Mutating a minibinder against a Lichtheimia protein

The target is a DUF1763-domain-containing protein from Lichtheimia.

Target sequence: MASFTQSYRTFLKAGYAAVGHRAKDKQAIRDRIRSRFEHGDMADPVKSENTLRMLIDASHYRGMERAVVRNICRLYALEKEYAIRPPFYNRKLRPEIKHLHDHAYDDIHLLVQMLNKEMNLCL

Starting binder: MSREEFLKKLARRMMILRILLTDGITYIAKKGYDREELREKIVKRYKLSESEQEVLDEELDKIEKYLKEGKEANQ

Computed backbone of the complex, before any changes:
Amino acid sequence: MASFTQSYRTFLKAGYAAVGHRAKDKQAIRDRIRSRFEHGDMADPVKSENTLRMLIDASHYRGMERAVVRNICRLYALEKEYAIRPPFYNRKLRPEIKHLHDHAYDDIHLLVQMLNKEMNLCL
Amino acid sequence: MSREEFLKKLARRMMILRILLTDGITYIAKKGYDREELREKIVKRYKLSESEQEVLDEELDKIEKYLKEGKEANQ
């Protein structure tokens, strides 16, 4: 019988443990978990339980769950940095490099959607 | 496909994408796109396995497509 706040804190604890000590990784997983709670995505009890289990497994074992969770955090951190401060922004940015940057992150969301669908998660 | 095999393939693709979005884009912006040179540098630096190299080649194909599209769209 966890309250919304208790559930949110449980997910944060598991998420921080899963990504380790890197500040940018912790920020990414915190932002991700907060977004999922704010958008009501955690209301689905099966997806919510599966997601928590994956974070817990990632926190306890060096394995594929940990690799995936940490890569997701790294990719979202990169996307956020690009949206605020694109790499080489202060240099004259060639049009083809800008186009590459504009589309290079499209696959991040698709990969997470594939993961969520295949494993019934809401990461 | 098994759960473990799916996660392994996904982790591999995510890792390659992360490398390309950091080291790859920086290299291309500084030195231009030379596929064989970029590929060799990434393979050596990250000691990529054969399966990881296959994913790298797939992602490099996508990068070439986006670079070509970017040049044509801005002619």
């Amino acid at each position: 019988m966890a309250s919304f706040t208790q559930s949110y804190r449980t997910f944060l604890k598991a998420g921080y443990a899963a990504v380790g000590h890197r500040a940018k990784d912790k920020q990414a997983i915190r932002d991700r978990i907060r977004s999922r709670f704010e958008h009501g995505d955690m209301a689905d009890p099966v997806k919510s339980e599966n997601t928590l289990r994956m974070l817990i497994d990632a926190s306890h074992y060096r394995g594929m769950e940990r690799a995936v969770v940490r890569n997701i955090c790294r990719l979202y951190a990169l996307e956020k940095e690009y949206a605020i401060r694109p790499p080489f922004y202060n240099r004259k940015l060639r049009p083809e490099i800008k186009h590459l940057h504009d589309h290079a992150y499209d696959d991040i969301h698709l990969l997470v959607q594939m993961l969520n669908k295949e494993m019934n998660l809401c990461l | 496909m098994s759960r473990e095999e799916f996660l392994k393939k996904l982790a591999r693709r995510m890792m390659i994408l992360r490398i390309l979005l950091t080291d790859g884009i920086t290299y291309i912006a500084k030195k231009g796109y030379d596929r064989e040179e970029l590929r060799e540098k990434i393979v050596k630096r990250y000691k990529l396995s054969e399966s990881e190299q296959e994913v790298l080649d797939e992602e490099l194909d996508k990068i070439e497509k986006y670079l070509k599209e970017g040049k044509e769209a801005n002619q």

The structures and binding effects described here may be plausible, but all are computed and none is measured.

Is the binder predicted to be weaker or stronger with its methionine 14 changed to glutamine and threonine 26 to proline? Met14 lies against the target's Asn71, Ile72, Leu75 and Leu111, and Thr26 against its Phe88. Stronger. Gln14 hydrogen-bonds to Asn71 and the backbone of Val68, while Pro26 keeps the Phe88 contact. The new bonds may explain the gain, though the mutations are not tested separately. This design becomes the parent sequence, the best so far and the basis for further mutations.

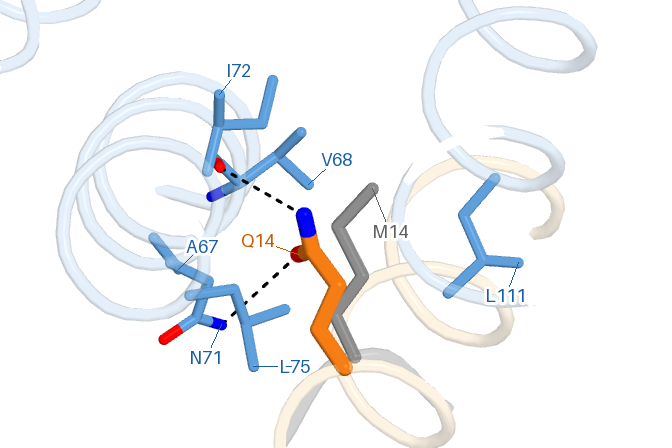
Methionine 14 to glutamine near Val68, Asn71 and Leu75, with the old side chain gray, the new one orange and target residues blue. Dashes in these pictures mark polar contacts in a single prediction; some don't hold up in repeat predictions, and the text doesn't count them.

Is predicted binding preserved, improved or reduced by changing leucine 17, which touches the target's Asp107 and Leu111, to valine? Preserved. Val17 reaches only Asp107, so the lost contact seems to cost little. As with any tie, the parent sequence stays.

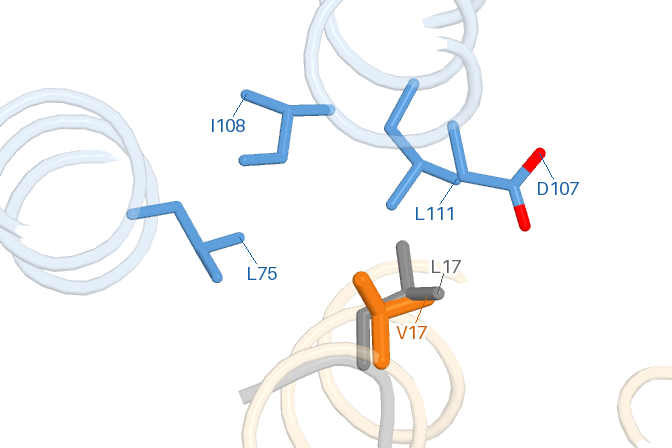
Leucine 17 to valine, near target Asp107 and Leu111.

Does changing alanine 29 to methionine and tyrosine 66 to glutamine make a better binder? Ala29 touches the target's Phe88, and Tyr66 its His99, Leu100 and His103. No, a far worse one is predicted, and the pair is dropped. The variant cannot be placed reliably on the target, leaving no contacts to explain why.

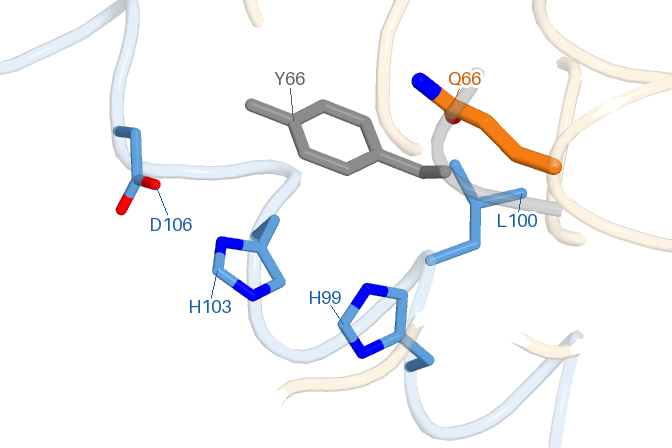
Tyrosine 66 to glutamine, overlaid on the earlier pose near target His99, Leu100 and His103.

What is isoleucine 25 to phenylalanine likely to do to binding? Ile25 rests on the target's Phe88 and Leu100. Likely nothing. The ring keeps Leu100 and exchanges Phe88 for His101 and Ala104, apparently an even trade.

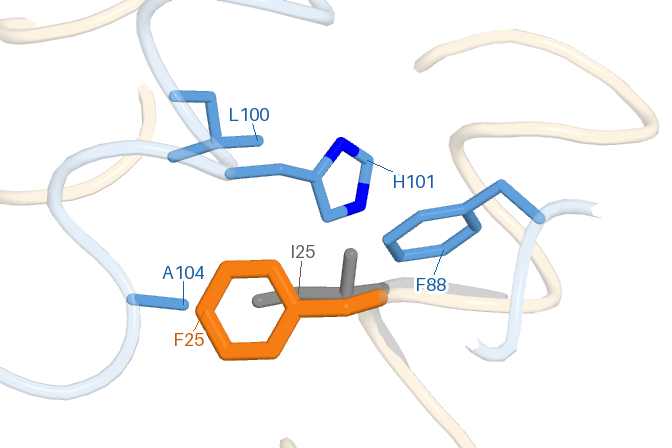
Isoleucine 25 to phenylalanine, among target Phe88, Leu100, His101 and Ala104.

How would leucine 10 to phenylalanine, with glutamine 14 to methionine, change the interaction? Leu10 touches the target's Val68 and Leu115, while Gln14 bonds to Val68 and Asn71. It is predicted to weaken it, so neither is kept. Phe10 adds Ile72, Leu111 and Val112, and Met14 sits among hydrophobic side chains without either hydrogen bond. Lost bonds or excess bulk could be responsible.

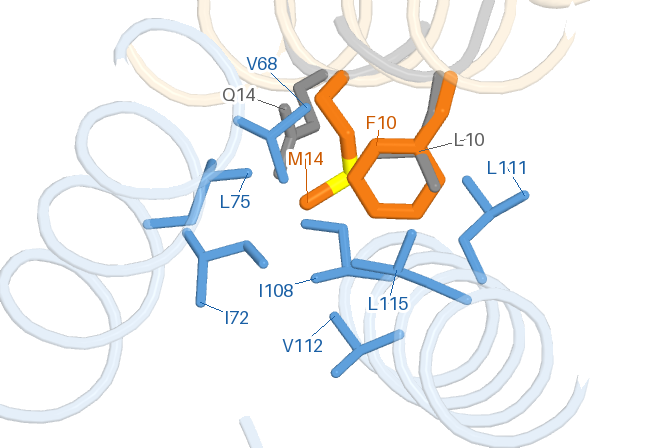
Glutamine 14 to methionine and leucine 10 to phenylalanine, near target Val68, Ile72 and Leu111.

Is alanine 29 to tyrosine, beside the target's Phe88, an improvement or a regression? Neither; it is predicted to perform on par. Tyr29 adds the target's Ile97, but the binder's Thr22 and Pro26 lose contacts, perhaps cancelling the benefit.

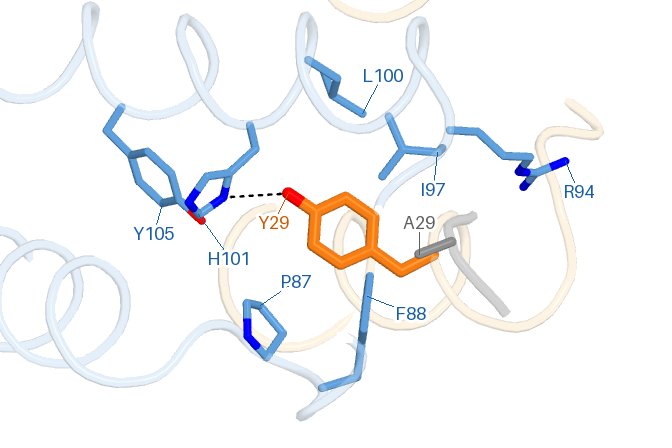
Alanine 29 to tyrosine, near target Phe88 and Ile97.

Is the binder weaker or stronger with glutamine 14 to lysine and leucine 21 to isoleucine? Gln14 bonds to the target's Val68 and Asn71, and Leu21 nestles among its Leu78, Ala104, Tyr105 and Ile108. Much weaker, by prediction, and both are discarded. Lys14 keeps the Asn71 bond but loses the backbone one, and Ile21 trades Leu78 for Tyr82. A partly buried charge or a poorly fitting branched side chain could each hurt.

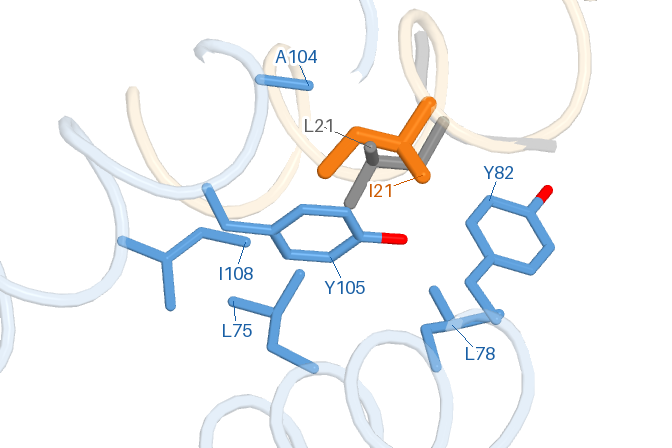
Leucine 21 to isoleucine, near target Leu78, Tyr82 and Tyr105.

Is binding preserved, improved or reduced following arginine 18 to tyrosine and glutamate 69 to glutamine? Arg18 bonds to the target's Asn71 and touches Leu75, near the similarly charged Arg74, while Glu69 bonds to His99. It is predicted to be preserved. Tyr18 lies along Arg74, Leu75 and Leu78, and Gln69 retains the His99 bond. Relief from repulsion may offset the lost Asn71 bond.

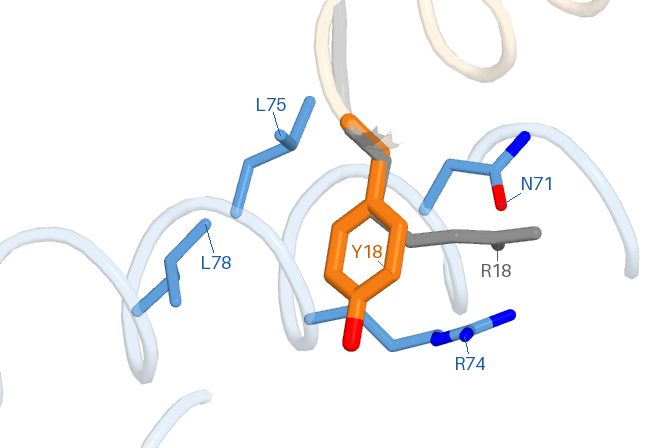
Arginine 18 to tyrosine, near target Asn71, Arg74 and Leu78.

Does leucine 10 to valine make a better binder? Leu10 sits against the target's Val68 and Leu115. Yes, it is predicted to. Val10 touches Val68 and Leu111, and the binder's Phe6 gains the target's Met114 and Met119. The smaller side chain may let the helix settle more snugly. This step supplies the new parent sequence.

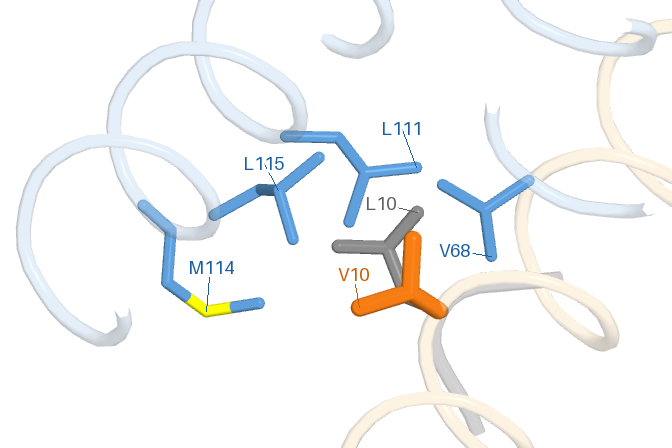
Leucine 10 to valine, near target Val68, Leu111 and Leu115.

What are glutamate 4 to lysine and arginine 18 to lysine likely to do to binding? Glu4 grazes the target's Met64, and Arg18 sits near its Arg74. Likely nothing. Lys4 remains peripheral, and Lys18 touches Leu75 but presumably faces the same repulsion.

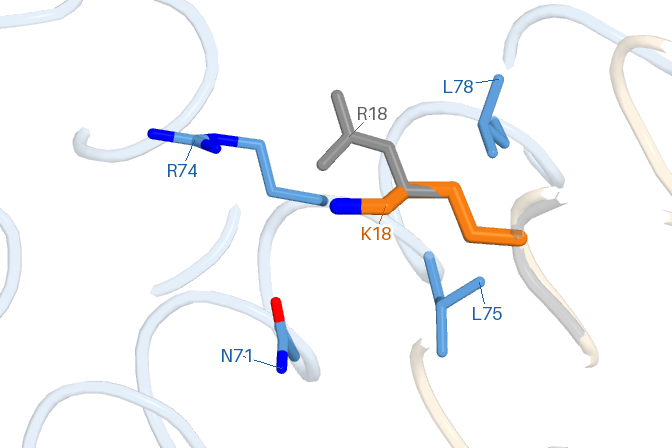
Arginine 18 to lysine, near target Arg74 and Leu75.

How would alanine 11 to leucine change the interaction? Ala11 only brushes the target's Val68 and Asn71. It likely wouldn't change it. Leu11 reaches Met64, Ala67 and Val68, but the binder's Leu7 loses Val68, so packing seems merely redistributed.

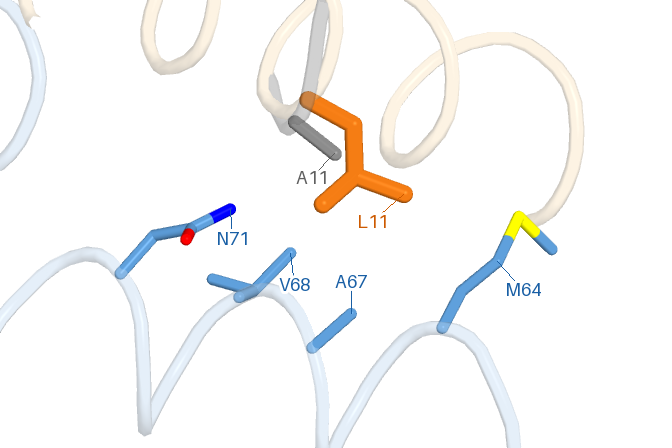
Alanine 11 to leucine, near target Met64, Ala67 and Val68.

Is phenylalanine 6 to alanine an improvement or a regression? Phe6 covers the target's Met114, Leu115, Glu118 and Met119. A predicted regression, so it is set aside. Ala6 makes no lasting contact, probably leaving this largely hydrophobic patch uncovered.

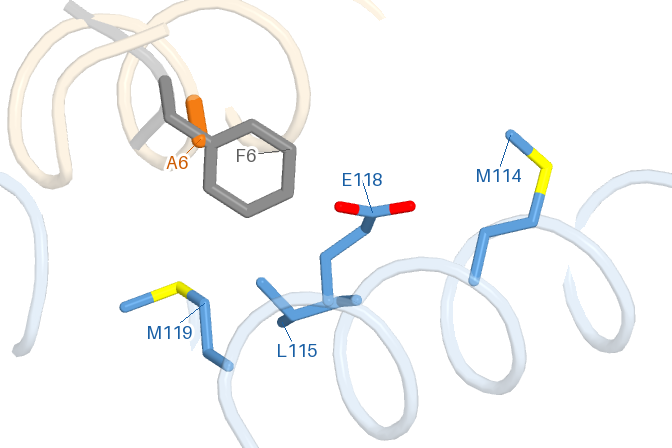
Phenylalanine 6 to alanine, near target Met114, Leu115, Glu118 and Met119.

Is the binder weaker or stronger with lysine 8, which leans on the target's Met64, changed to alanine? Neither, by prediction. Ala8 hardly reaches Met64, suggesting that this contact is dispensable.

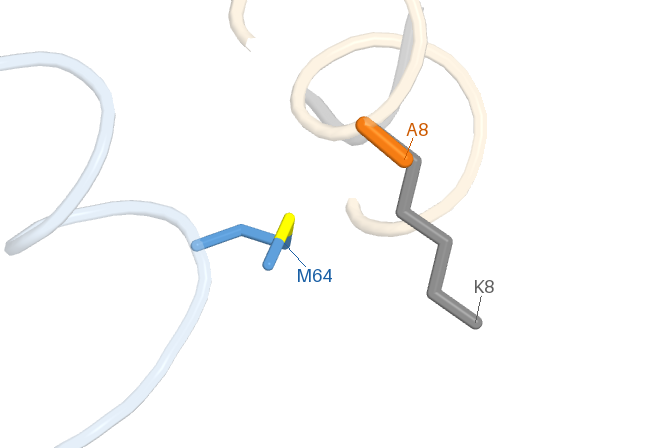
Lysine 8 to alanine, beside target Met64.

Is predicted binding preserved, improved or reduced following leucine 7 to alanine? Leu7 fits among the target's Met64, Glu65, Val68 and Met119. Reduced, and Leu7 stays. Alanine only skims Met64 and Val68, and is probably too short to fill the space.

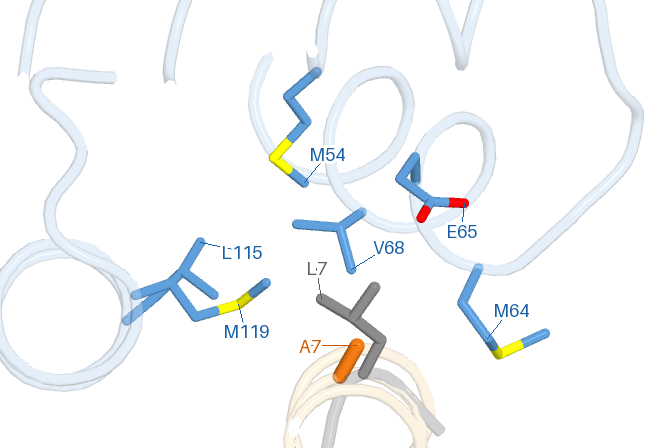
Leucine 7 to alanine, among target Met64, Glu65, Val68 and Met119.

Does changing glycine 32 to histidine and asparagine 74 to tyrosine make a better binder? Gly32, in a loop, grazes the target's Arg94, and Asn74 touches its Pro95. No, it is predicted to be no different. His32 finds no stable partner and Tyr74 still meets only Pro95, so both appear peripheral.

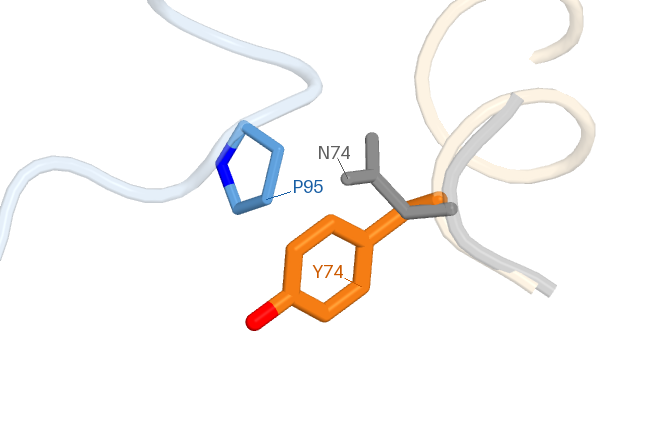
Asparagine 74 to tyrosine, beside target Pro95.

What is isoleucine 25 to tryptophan likely to do to binding? Ile25 now rests on the target's Leu100. Likely nothing. Trp25 adds Pro87 and His101, yet, as with phenylalanine, the site seems to accept bulk without rewarding it.

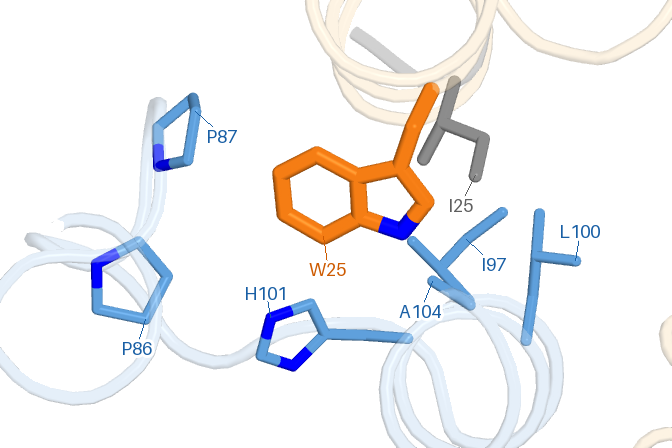
Isoleucine 25 to tryptophan, near target Pro87, Leu100 and His101.

How would glutamate 4 to alanine, with tyrosine 66 to aspartate, change the interaction? Glu4 scarcely meets the target's Met64, while Tyr66 lies on its His99, Leu100 and His103. It likely wouldn't change it. Ala4 stays marginal, and Asp66 keeps all three neighbors and hydrogen-bonds to His103. Losing the ring alone therefore seems an unlikely cause of the earlier setback involving Gln66.

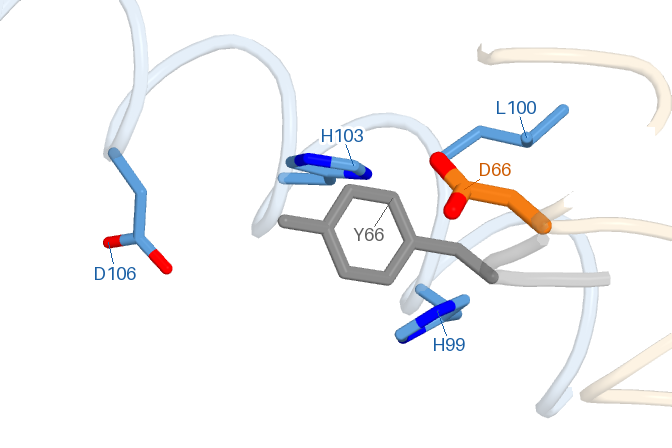
Tyrosine 66 to aspartate, near target His99, Leu100 and His103.

Is leucine 17 to tyrosine, with glycine 70 to alanine, an improvement or a regression? Leu17 touches the target's Asp107 and Ile108, and Gly70 hovers by its Pro95, Glu96 and His99. A predicted improvement, which becomes the parent sequence. Tyr17 extends to Leu111 as well, and Ala70 settles against Glu96. Broader coverage by the ring or alanine's preference for helices could account for it.

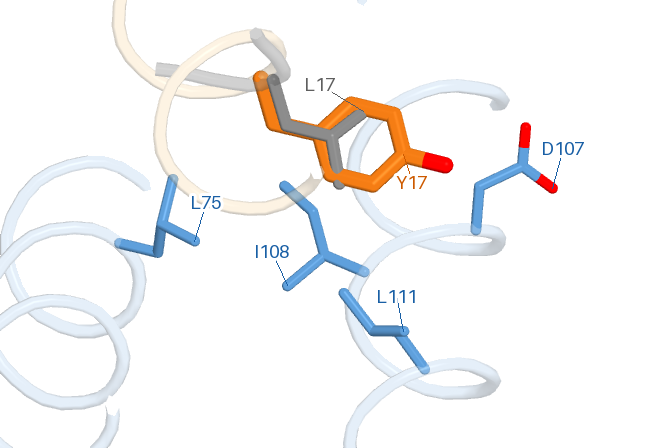
Leucine 17 to tyrosine, near target Asp107, Ile108 and Leu111.

Is the binder weaker or stronger with leucine 21 to phenylalanine and alanine 29 to glycine? Leu21 touches the target's Leu78 and Tyr105, while Ala29 meets its Tyr89 and Ile97 and makes a backbone hydrogen bond to Arg94. Much weaker, by prediction, and the pair is rejected. The binder shifts, leaving Phe21 just brushing Asn71 and Gly29 without a partner. The ring may not fit, or glycine may loosen the helix.

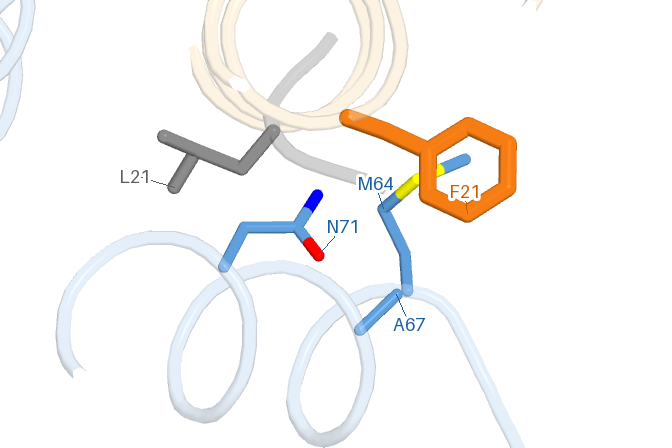
Leucine 21 to phenylalanine, with the old binder overlaid on the new pose near target Met64, Ala67 and Asn71.

The best design overall carries Val10, Gln14, Tyr17, Pro26 and Ala70. It is predicted to bind far better than the starting binder, with a confidently modelled interface.

Final binder: MSREEFLKKVARRQMIYRILLTDGIPYIAKKGYDREELREKIVKRYKLSESEQEVLDEELDKIEKYLKEAKEANQ

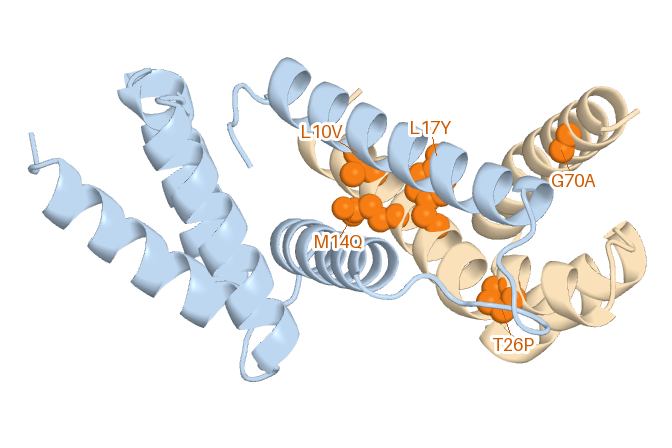
The final complex, with the target pale blue, the binder pale orange and side chains that differ from the start as orange spheres.

The predictions favor a binder whose first helix carries most of the interface. They call for substantial hydrophobic side chains at binder positions 6 and 7, covering the target's Met64, Val68, Leu115 and Met119, and the smaller valine at 10. Less certainly, since these mutations come in pairs, they favor glutamine at 14, bonding to the target's Val68 and Asn71, and tyrosine at 17 over its Asp107, Ile108 and Leu111, along with Pro26 and Ala70 in the binder. Leucine is the safest choice at 21, against the target's Leu78 and Tyr105, since both replacements occur in variants predicted to be far worse.

Binder positions 4, 8, 11, 18 and 25 appear tolerant, and extra bulk at 11, 25 or 29 brings no predicted gain. The predictions argue against trimming the binder's Phe6 or Leu7 to alanine, and they suggest caution about replacing Gln14 or Leu21, or pairing Met29 with Gln66.